Target, N-acetylglutamate synthase (possibly a single domain of it): MLQYDGKTFIPQSNSSNGEVSEGTIFQYRQDGNILTGTYQGGSIVSGVLVGTVKEDGTLHFRYHHVGKDGSMRSGSCHSTPKQLDNGKIQLLERWKWMDGDQSEGESVIVEQ

Starting binder, a 78-residue minibinder: MKSIKNPKNRKIAVEKLKEKLELYESLPEEERSEFVLRSLLLLALYQLLKDGYIDIDEFTDEEYKELIEEAKEELRNQ

Structure prediction before any mutation:
């Protein structure tokens, strides 16, 4: 099982409707199969997430954040890992807003 | 079982969510924000996962919203 505890991720790409941008930093923690994390930077003032890590290393979590414009977003995400040639983890994220316009999108973040 | 389909686990989940809503309502007005509310609800989710009452894959986003609304309604009826 992949371990995410203490890892930092940064954006590589995002759908045009996403709010994660250059400058956002994700800090993950893991206790057993329980994933927690924070993210901030770019247009995001503060964000938090809670979920689980599956045995194949995929993630399923719920999150919310507040942006610099004062807006609140919450949603869920399924992340699929790919281990890169340098040993770092790349995550393909499929996310969905749970309130607001309930849009969906994809993003890629990579272990720093 | 770690399923929200188990009525005992569902009741425990609703009670944990109510606990966090009550805590939120007890905060001074200047400390009550939507971010704080949602963070407290995520803390309830964390506790439910950690204590083994639920599995995040065993309920949908809509069911999660329904649990939160159920907790809110129970508080209104106290």
């Amino acid at each position: 099982m992949l371990q995410y505890d203490g890892k930092t991720f940064i954006p590589q790409s995002n759908s045009s409707n996403g709010e994660v941008s250059e400058g956002t930093i994700f800090q993950y923690r893991q206790d057993g199969n329980i994933l927690t994390g924070t993210y901030q930077g770019g247009s995001i003032v503060s964000g938090v997430l809670v979920g689980t890590v599956k045995e194949d290393g995929t993630l399923h979590f719920r999150y919310h954040h507040v942006g610099k414009d004062g807006s609140m977003r919450s949603g869920s995400c399924h992340s699929t890992p790919k281990q890169l040639d340098n040993g770092k983890i790349q995550l393909l994220e499929r996310w969905k807003w749970m309130d607001g316009d309930q849009s969906e999108g994809e993003s890629v973040i990579v272990e720093q | 079982m770690k399923s929200i389909k188990n009525p005992k686990n569902r009741k425990i989940a609703v009670e944990k969510l109510k606990e966090k809503l009550e805590l939120y309502e007890s905060l001074p007005e200047e400390e009550r924000s939507e971010f704080v509310l949602r963070s407290l609800l995520l803390l309830a989710l964390y506790q439910l996962l950690k204590d083994g009452y639920i599995d995040i894959d065993e309920f949908t986003d809509e069911e999660y919203k329904e649990l939160i609304e159920e907790a809110k309604e129970e508080l209104r009826n106290q």

All structures and binding changes here are computed predictions, not laboratory measurements.

## Variant 1: F35->S

F35->S has no predicted effect on binding. In helix 2 of the binder, F35 lies against target S46, H64, V66 and M72. Serine keeps only H64, adding a hydrogen bond to it, while binder S39 loses its own bonds to that histidine. The new bond may offset some of the loss. The starting design remains the template, the best so far and the base for the next substitution.

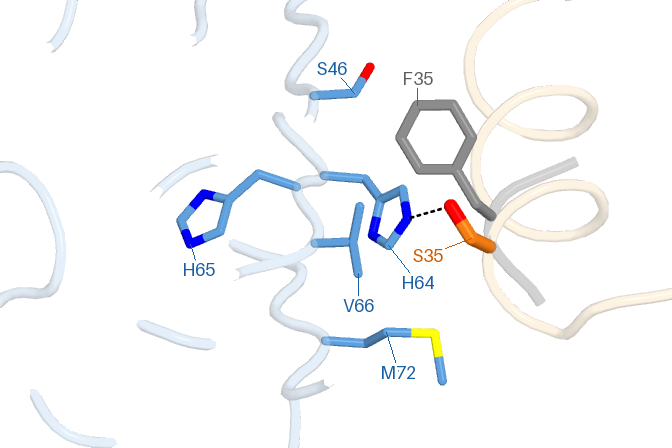
F35->S near target S46, H64, V66 and M72, with the old side chain gray, the new one orange and target residues blue. Only one of the repeated predictions is pictured each time, with dashes for its possible hydrogen bonds; the text counts only contacts that most of the models share.

## Variant 2: I56->M

The modeled complex suggests that I56->M tightens binding relative to the template. This binder loop residue rests on target T52, H60, F61 and R62. Methionine keeps them all and also reaches target G51. A longer, flexible chain plausibly fits better over the space left by glycine. M56 joins the template.

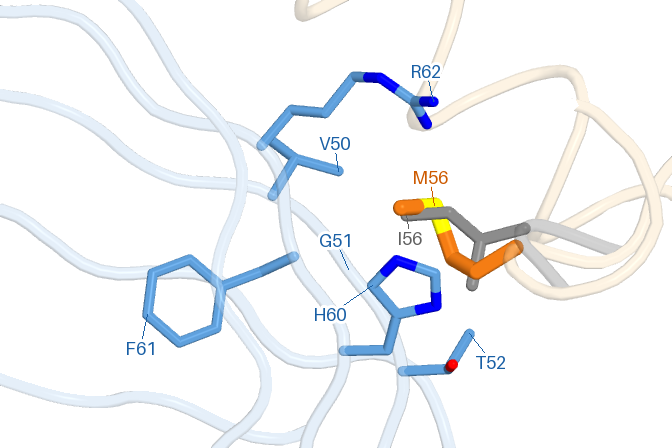
I56->M beside target G51, T52, H60, F61 and R62.

## Variant 3: D61->R

With D61->R, binding probably deteriorates sharply. In binder helix 3, D61 forms a salt bridge with target R62 and a hydrogen bond with target S76. Arginine loses both and, despite bonding to target Q102, brings positive charge close to target K96. Binder F59 and Y64 also stop packing on R62. This basic patch appears to need an acidic partner, and D61 stays.

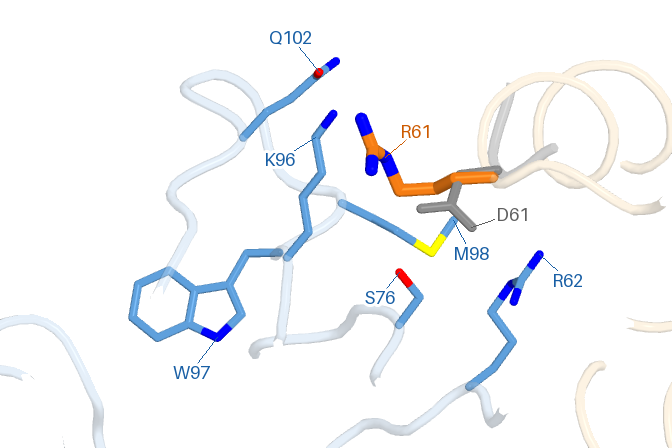
D61->R among target R62, S76, K96, M98 and Q102.

## Variant 4: R38->S, S39->A, L45->M

R38->S, S39->A and L45->M together are predicted to be strongly unfavorable. All lie in binder helix 2. Position 38 gives up a salt bridge to target D99 and its contacts with target S74 and M72. A39 drops the hydrogen bonds to target H64, and M45 keeps target R62 but leaves V50. The losses cannot be weighed separately, and the template is unchanged.

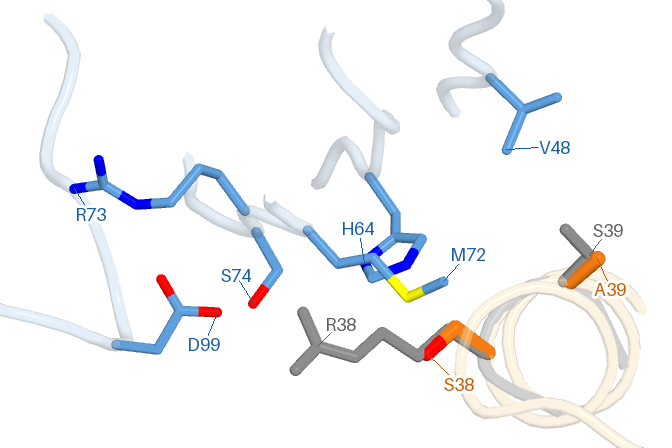
R38->S and S39->A near target H64, M72, S74 and D99.

## Variant 5: L17->F, F35->L, R38->A

The model suggests that L17->F, F35->L and R38->A leave binding about where it was. Binder position 17, in helix 1, stays off the interface. L35 touches only target S46, and A38 keeps target H64 and M72 without the salt bridge to D99. Farther along helix 2, binder Y46 gains a hydrogen bond to target D31, which may compensate. None is carried forward.

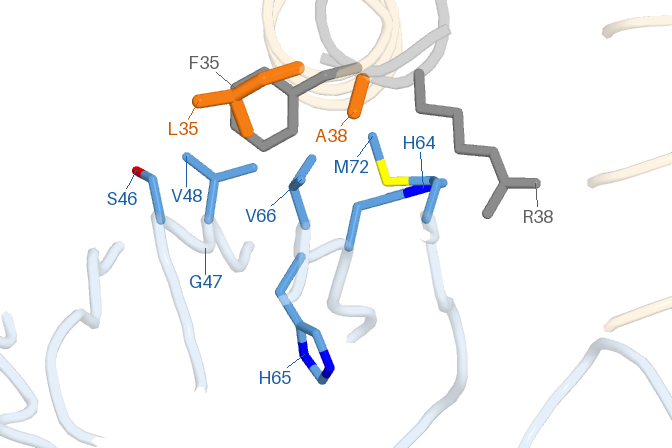
F35->L and R38->A near target S46, H64, V66 and M72.

## Variant 6: Y46->F

For Y46->F, binding probably weakens. Both rings pack from binder helix 2 onto target I34, T36 and V50, and the only contact lost is a remote one, between binder F59 and target R62. The contacts do not really explain the result, although a polar tip may suit a position near target D31. The template keeps Y46.

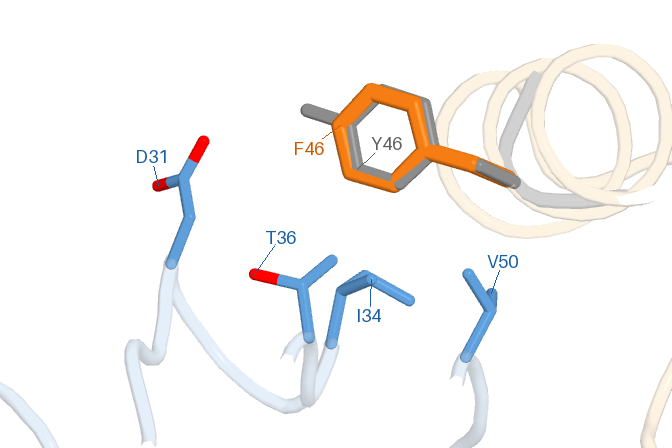
Y46->F beside target D31, I34, T36 and V50.

## Variant 7: D57->N

D57->N is unfavorable in the prediction. Asparagine in this binder loop preserves the hydrogen bond to target H60 but cannot form the salt bridge to target K54. Since the two side chains are nearly the same shape, the charge is the likely difference. D57 is retained.

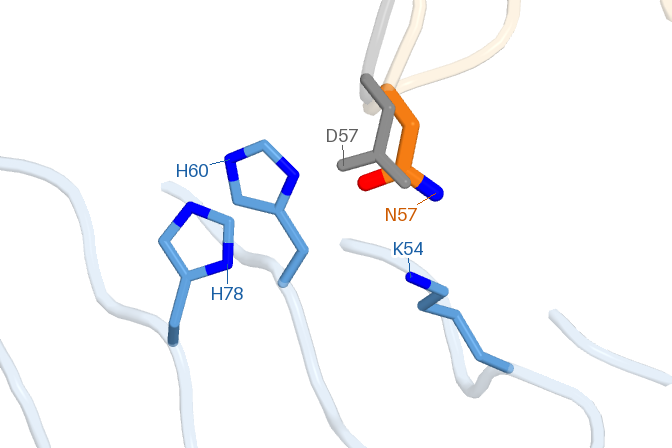
D57->N near target K54, H60 and H78.

## Variant 8: E34->D, S39->I, K65->L

The modeled complex suggests that E34->D, S39->I and K65->L loosen binding. In binder helix 2, D34 still touches target M72, while I39 trades hydrogen bonds to target H64 for packing on V48. In helix 3, L65 stays on target M98 but loses the bond to its backbone. Neighboring helix 2 residues also shed contacts, perhaps displaced by the branched isoleucine. The set is dropped.

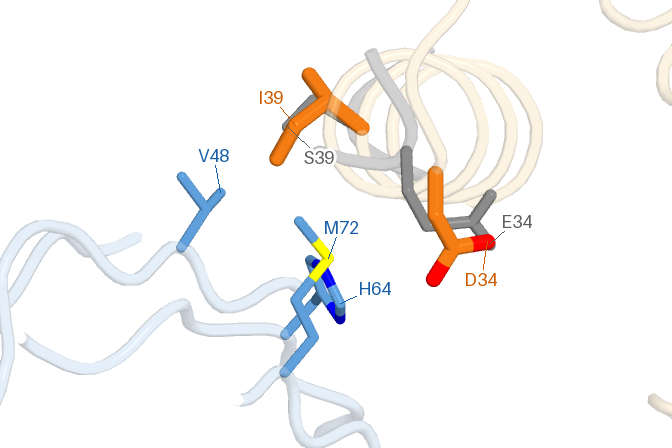
S39->I and E34->D near target V48, H64 and M72.

## Variant 9: R38->A, L43->M, K65->L

With R38->A, L43->M and K65->L, binding probably improves. Binder A38 still packs on target H64 and M72, L65 still packs on target M98, and position 43 in helix 2 makes no steady contact. Bonds to target S74, D99 and the M98 backbone disappear, so the contacts do not account for the gain, though those bonds seem dispensable. All three substitutions enter the template.

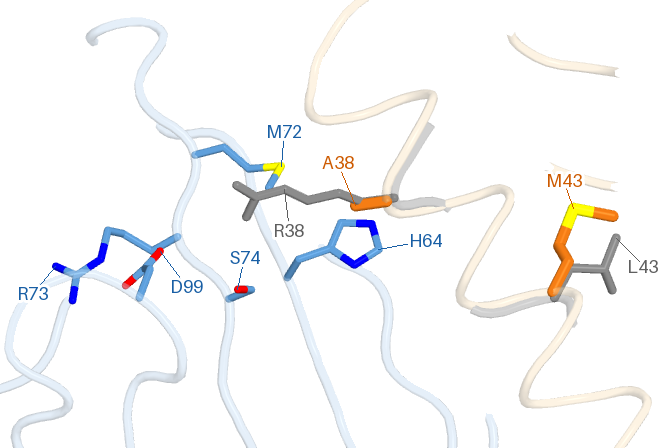
R38->A and L43->M, with target H64, M72, S74 and D99.

## Variant 10: L49->Y

L49->Y is computed to be highly unfavorable. From binder helix 2, L49 lies against target G51 and T52. With tyrosine, the model cannot place the binder reliably, so there are no new contacts to interpret. The ring may be too large for a spot so close to the target strand. L49 stays.

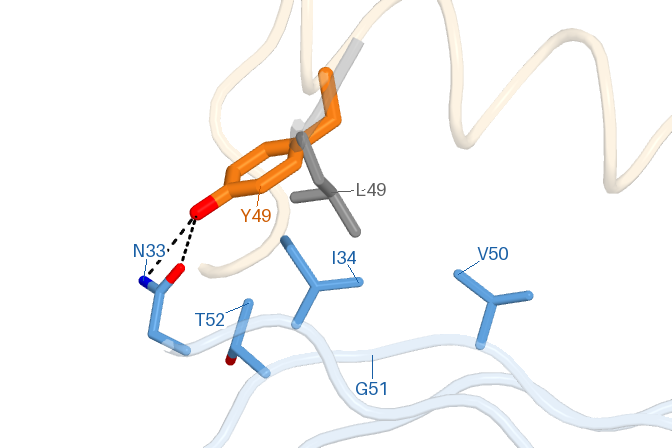
L49->Y near target I34, V50, G51 and T52.

## Variant 11: V36->T, S39->I, M43->Q

The model suggests that V36->T, S39->I and M43->Q weaken binding. Binder positions 36 and 43, in helix 2, make no steady contact before or after. I39 again exchanges hydrogen bonds to target H64 for packing on V48, and binder F35 shifts from target H65 and V66 toward G47 and V48. Isoleucine is the suspect, though it is not tested alone. The template stands.

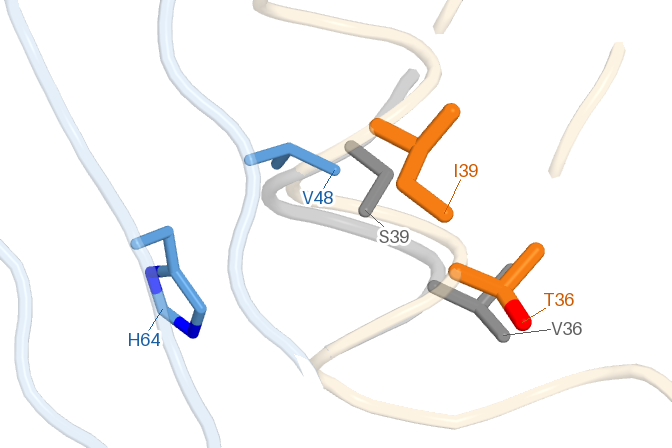
S39->I and V36->T, with target V48 and H64.

## Variant 12: F35->A, Y64->F, L65->Q

For F35->A with Y64->F and L65->Q, binding probably falls steeply. Binder A35 only grazes target H64, V66 and M72, and S39 loses its hydrogen bonds. In helix 3, F64 lets go of target R62 and M98, and Q65 also leaves M98. Loosening both helices at once may explain the size of the drop. None is kept.

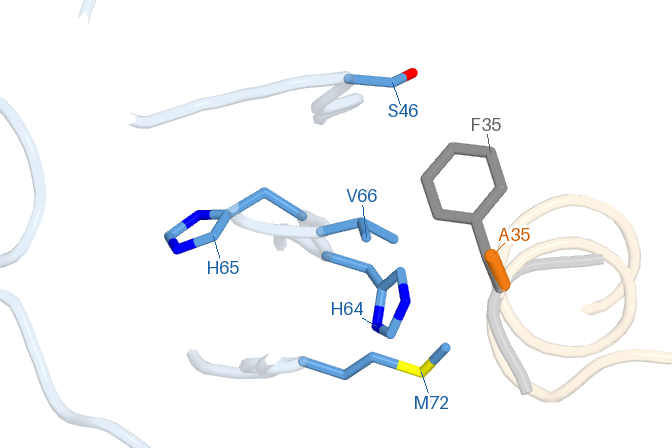
F35->A near target S46, H64, H65, V66 and M72.

## Variant 13: E34->P

E34->P has essentially no effect in the prediction. Proline touches target M72 just as glutamate does, so this contact seems not to need a charge. The position is early in binder helix 2, where helices tend to tolerate proline. The template keeps E34.

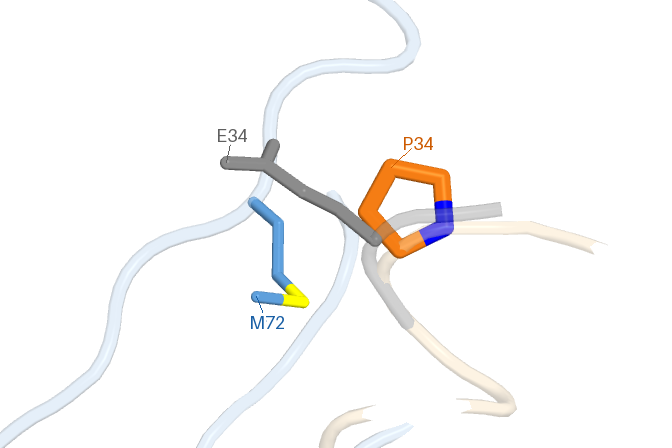
E34->P beside target M72.

## Variant 14: M1->D, K16->Y, Y46->K

The modeled complex suggests that M1->D, K16->Y and Y46->K tighten binding. Binder positions 1 and 16, at the N-terminus and in helix 1, stay off the interface. K46 packs on target T36 and V50 but no longer I34, and binder F59 gains a backbone hydrogen bond to target R62. Lysine's nonpolar stem and charged tip could suit the area near target D31, but no salt bridge appears and the credit cannot be assigned. All three join the template.

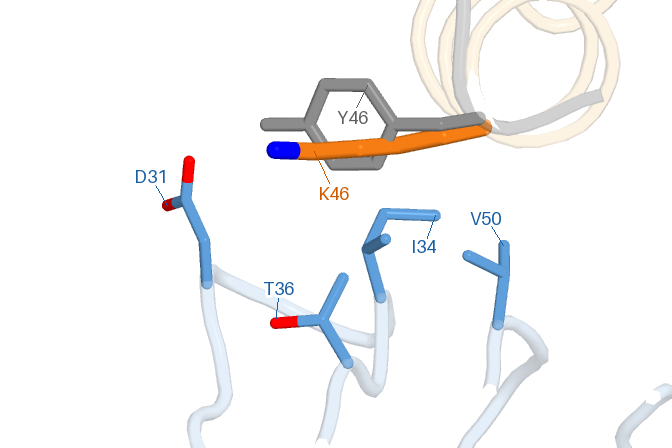
Y46->K beside target D31, I34, T36 and V50.

## Variant 15: E34->Y, F35->E, F59->W

With E34->Y, F35->E and F59->W, binding probably deteriorates. Binder E35 keeps only target V66. Y34 takes over some of the vacated surface, packing on target H64, V66 and M72 and bonding to H64, while binder S39 loses its bonds there. In the loop, W59 retains the backbone bond to target R62 but not the packing. The relocated ring apparently does not repay these losses, and the set is dropped.

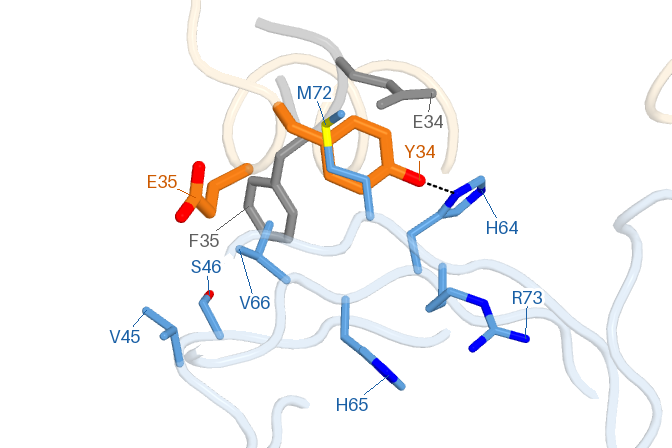
F35->E and E34->Y near target S46, H64, V66 and M72.

## Variant 16: F35->N, A38->N, L49->I

F35->N, A38->N and L49->I are jointly predicted to be unfavorable. Binder N35 only brushes target S46, H64 and V66, N38 loses target M72, and S39 again loses its bonds to H64. I49 keeps target T52 but swaps G51 for I34. Polar amides may be poor partners for the nonpolar V66 and M72, though the isoleucine could also contribute. The template is unchanged.

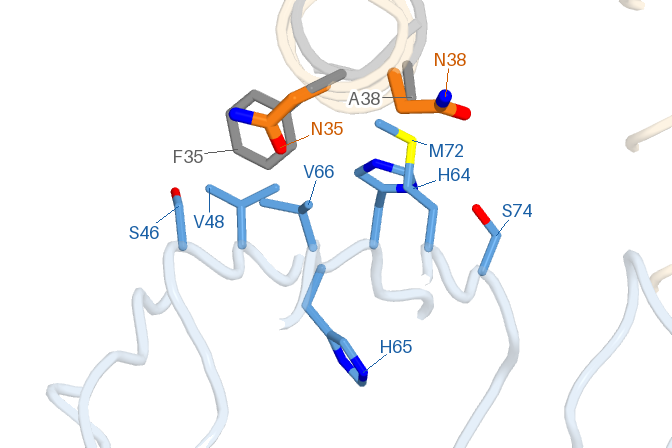
F35->N and A38->N near target S46, H64, V66 and M72.

## Variant 17: F35->S, S39->D, D57->L

The model suggests that F35->S, S39->D and D57->L loosen binding. Binder S35 makes only faint contact, and D39 still bonds to target H64 but without the backbone bond. L57 packs on target K54 and H60 in place of a salt bridge and hydrogen bond. This echoes D57->N, although F35->S may also cost more in this template than in the first. None is carried forward.

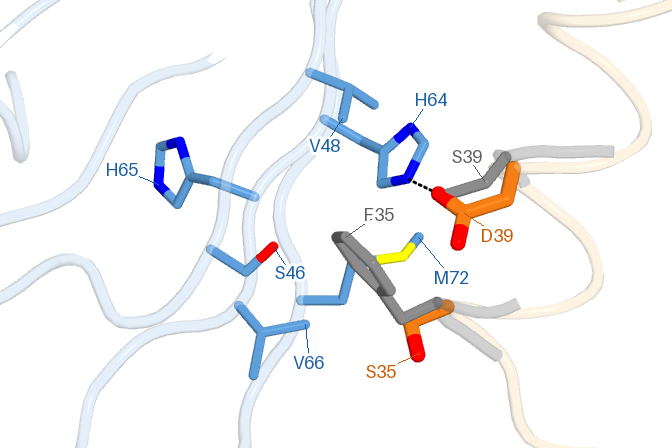
F35->S and S39->D near target S46, H64, V66 and M72.

## Variant 18: F35->L

For F35->L alone, binding probably weakens. Leucine reaches target S46 and V66 but not H64, H65 or M72. Binder A38 also leaves M72, and S39 loses its bonds to H64. The ring seems to seat this end of helix 2 in the present template, even though earlier ones tolerated its replacement. F35 stays.

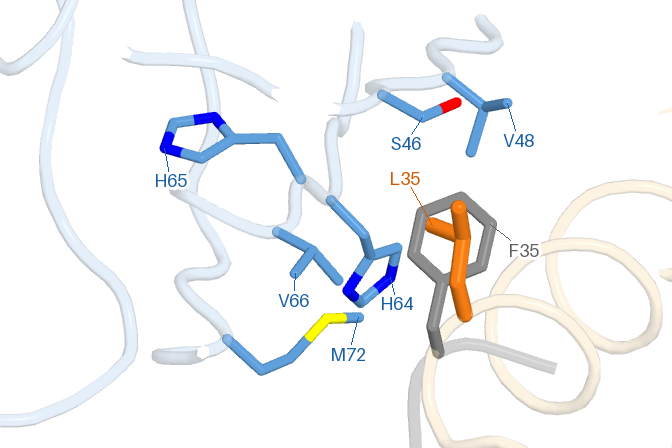
F35->L near target S46, H64, H65, V66 and M72.

## Final design

The best design is variant 14, which carries M1->D, K16->Y, R38->A, L43->M, Y46->K, I56->M and K65->L. Its modeled interface is confident, and it is predicted to bind far better than the start.

Final sequence: DKSIKNPKNRKIAVEYLKEKLELYESLPEEERSEFVLASLLLMALKQLLKDGYIDMDEFTDEEYLELIEEAKEELRNQ

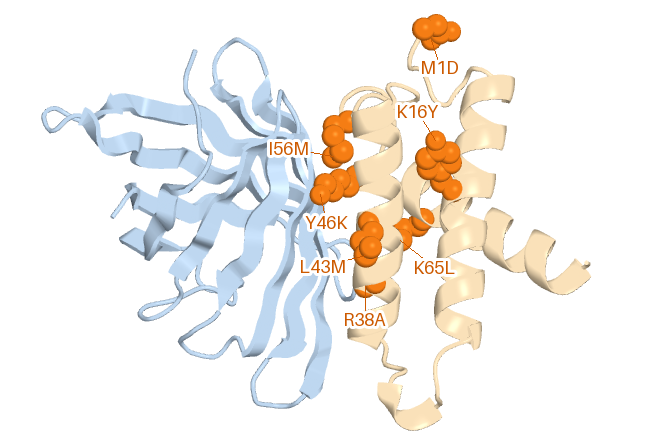
The whole final complex, with the target pale blue, the binder pale orange and side chains that differ from the start as orange spheres.

## What the target wants

The predictions favor a helix with a largely nonpolar face laid across the target's strands. Binder F35 covers the patch around target V66 and M72, with a small A38 beside it and S39 bonding to target H64. Binder L42 and L45, neither varied alone, pack around target V50, and L49 fits against target G51 and T52. Position 46 accepts tyrosine or lysine, both with a nonpolar body and polar tip, and binder K50 pairs with target D31.

Beyond that helix, the predictions favor methionine at binder position 56 and acidic side chains at 57 and 61, facing target K54 and R62. Binder F59 and Y64 also pack on R62, with Y64 reaching target M98.

They disfavor positive charge at binder position 61, loss of charge at 57, tyrosine at 49, phenylalanine at 46 and, once the other substitutions are in place, a smaller residue at 35. Isoleucine at 39 also looks worth avoiding, though that evidence comes only from combined substitutions.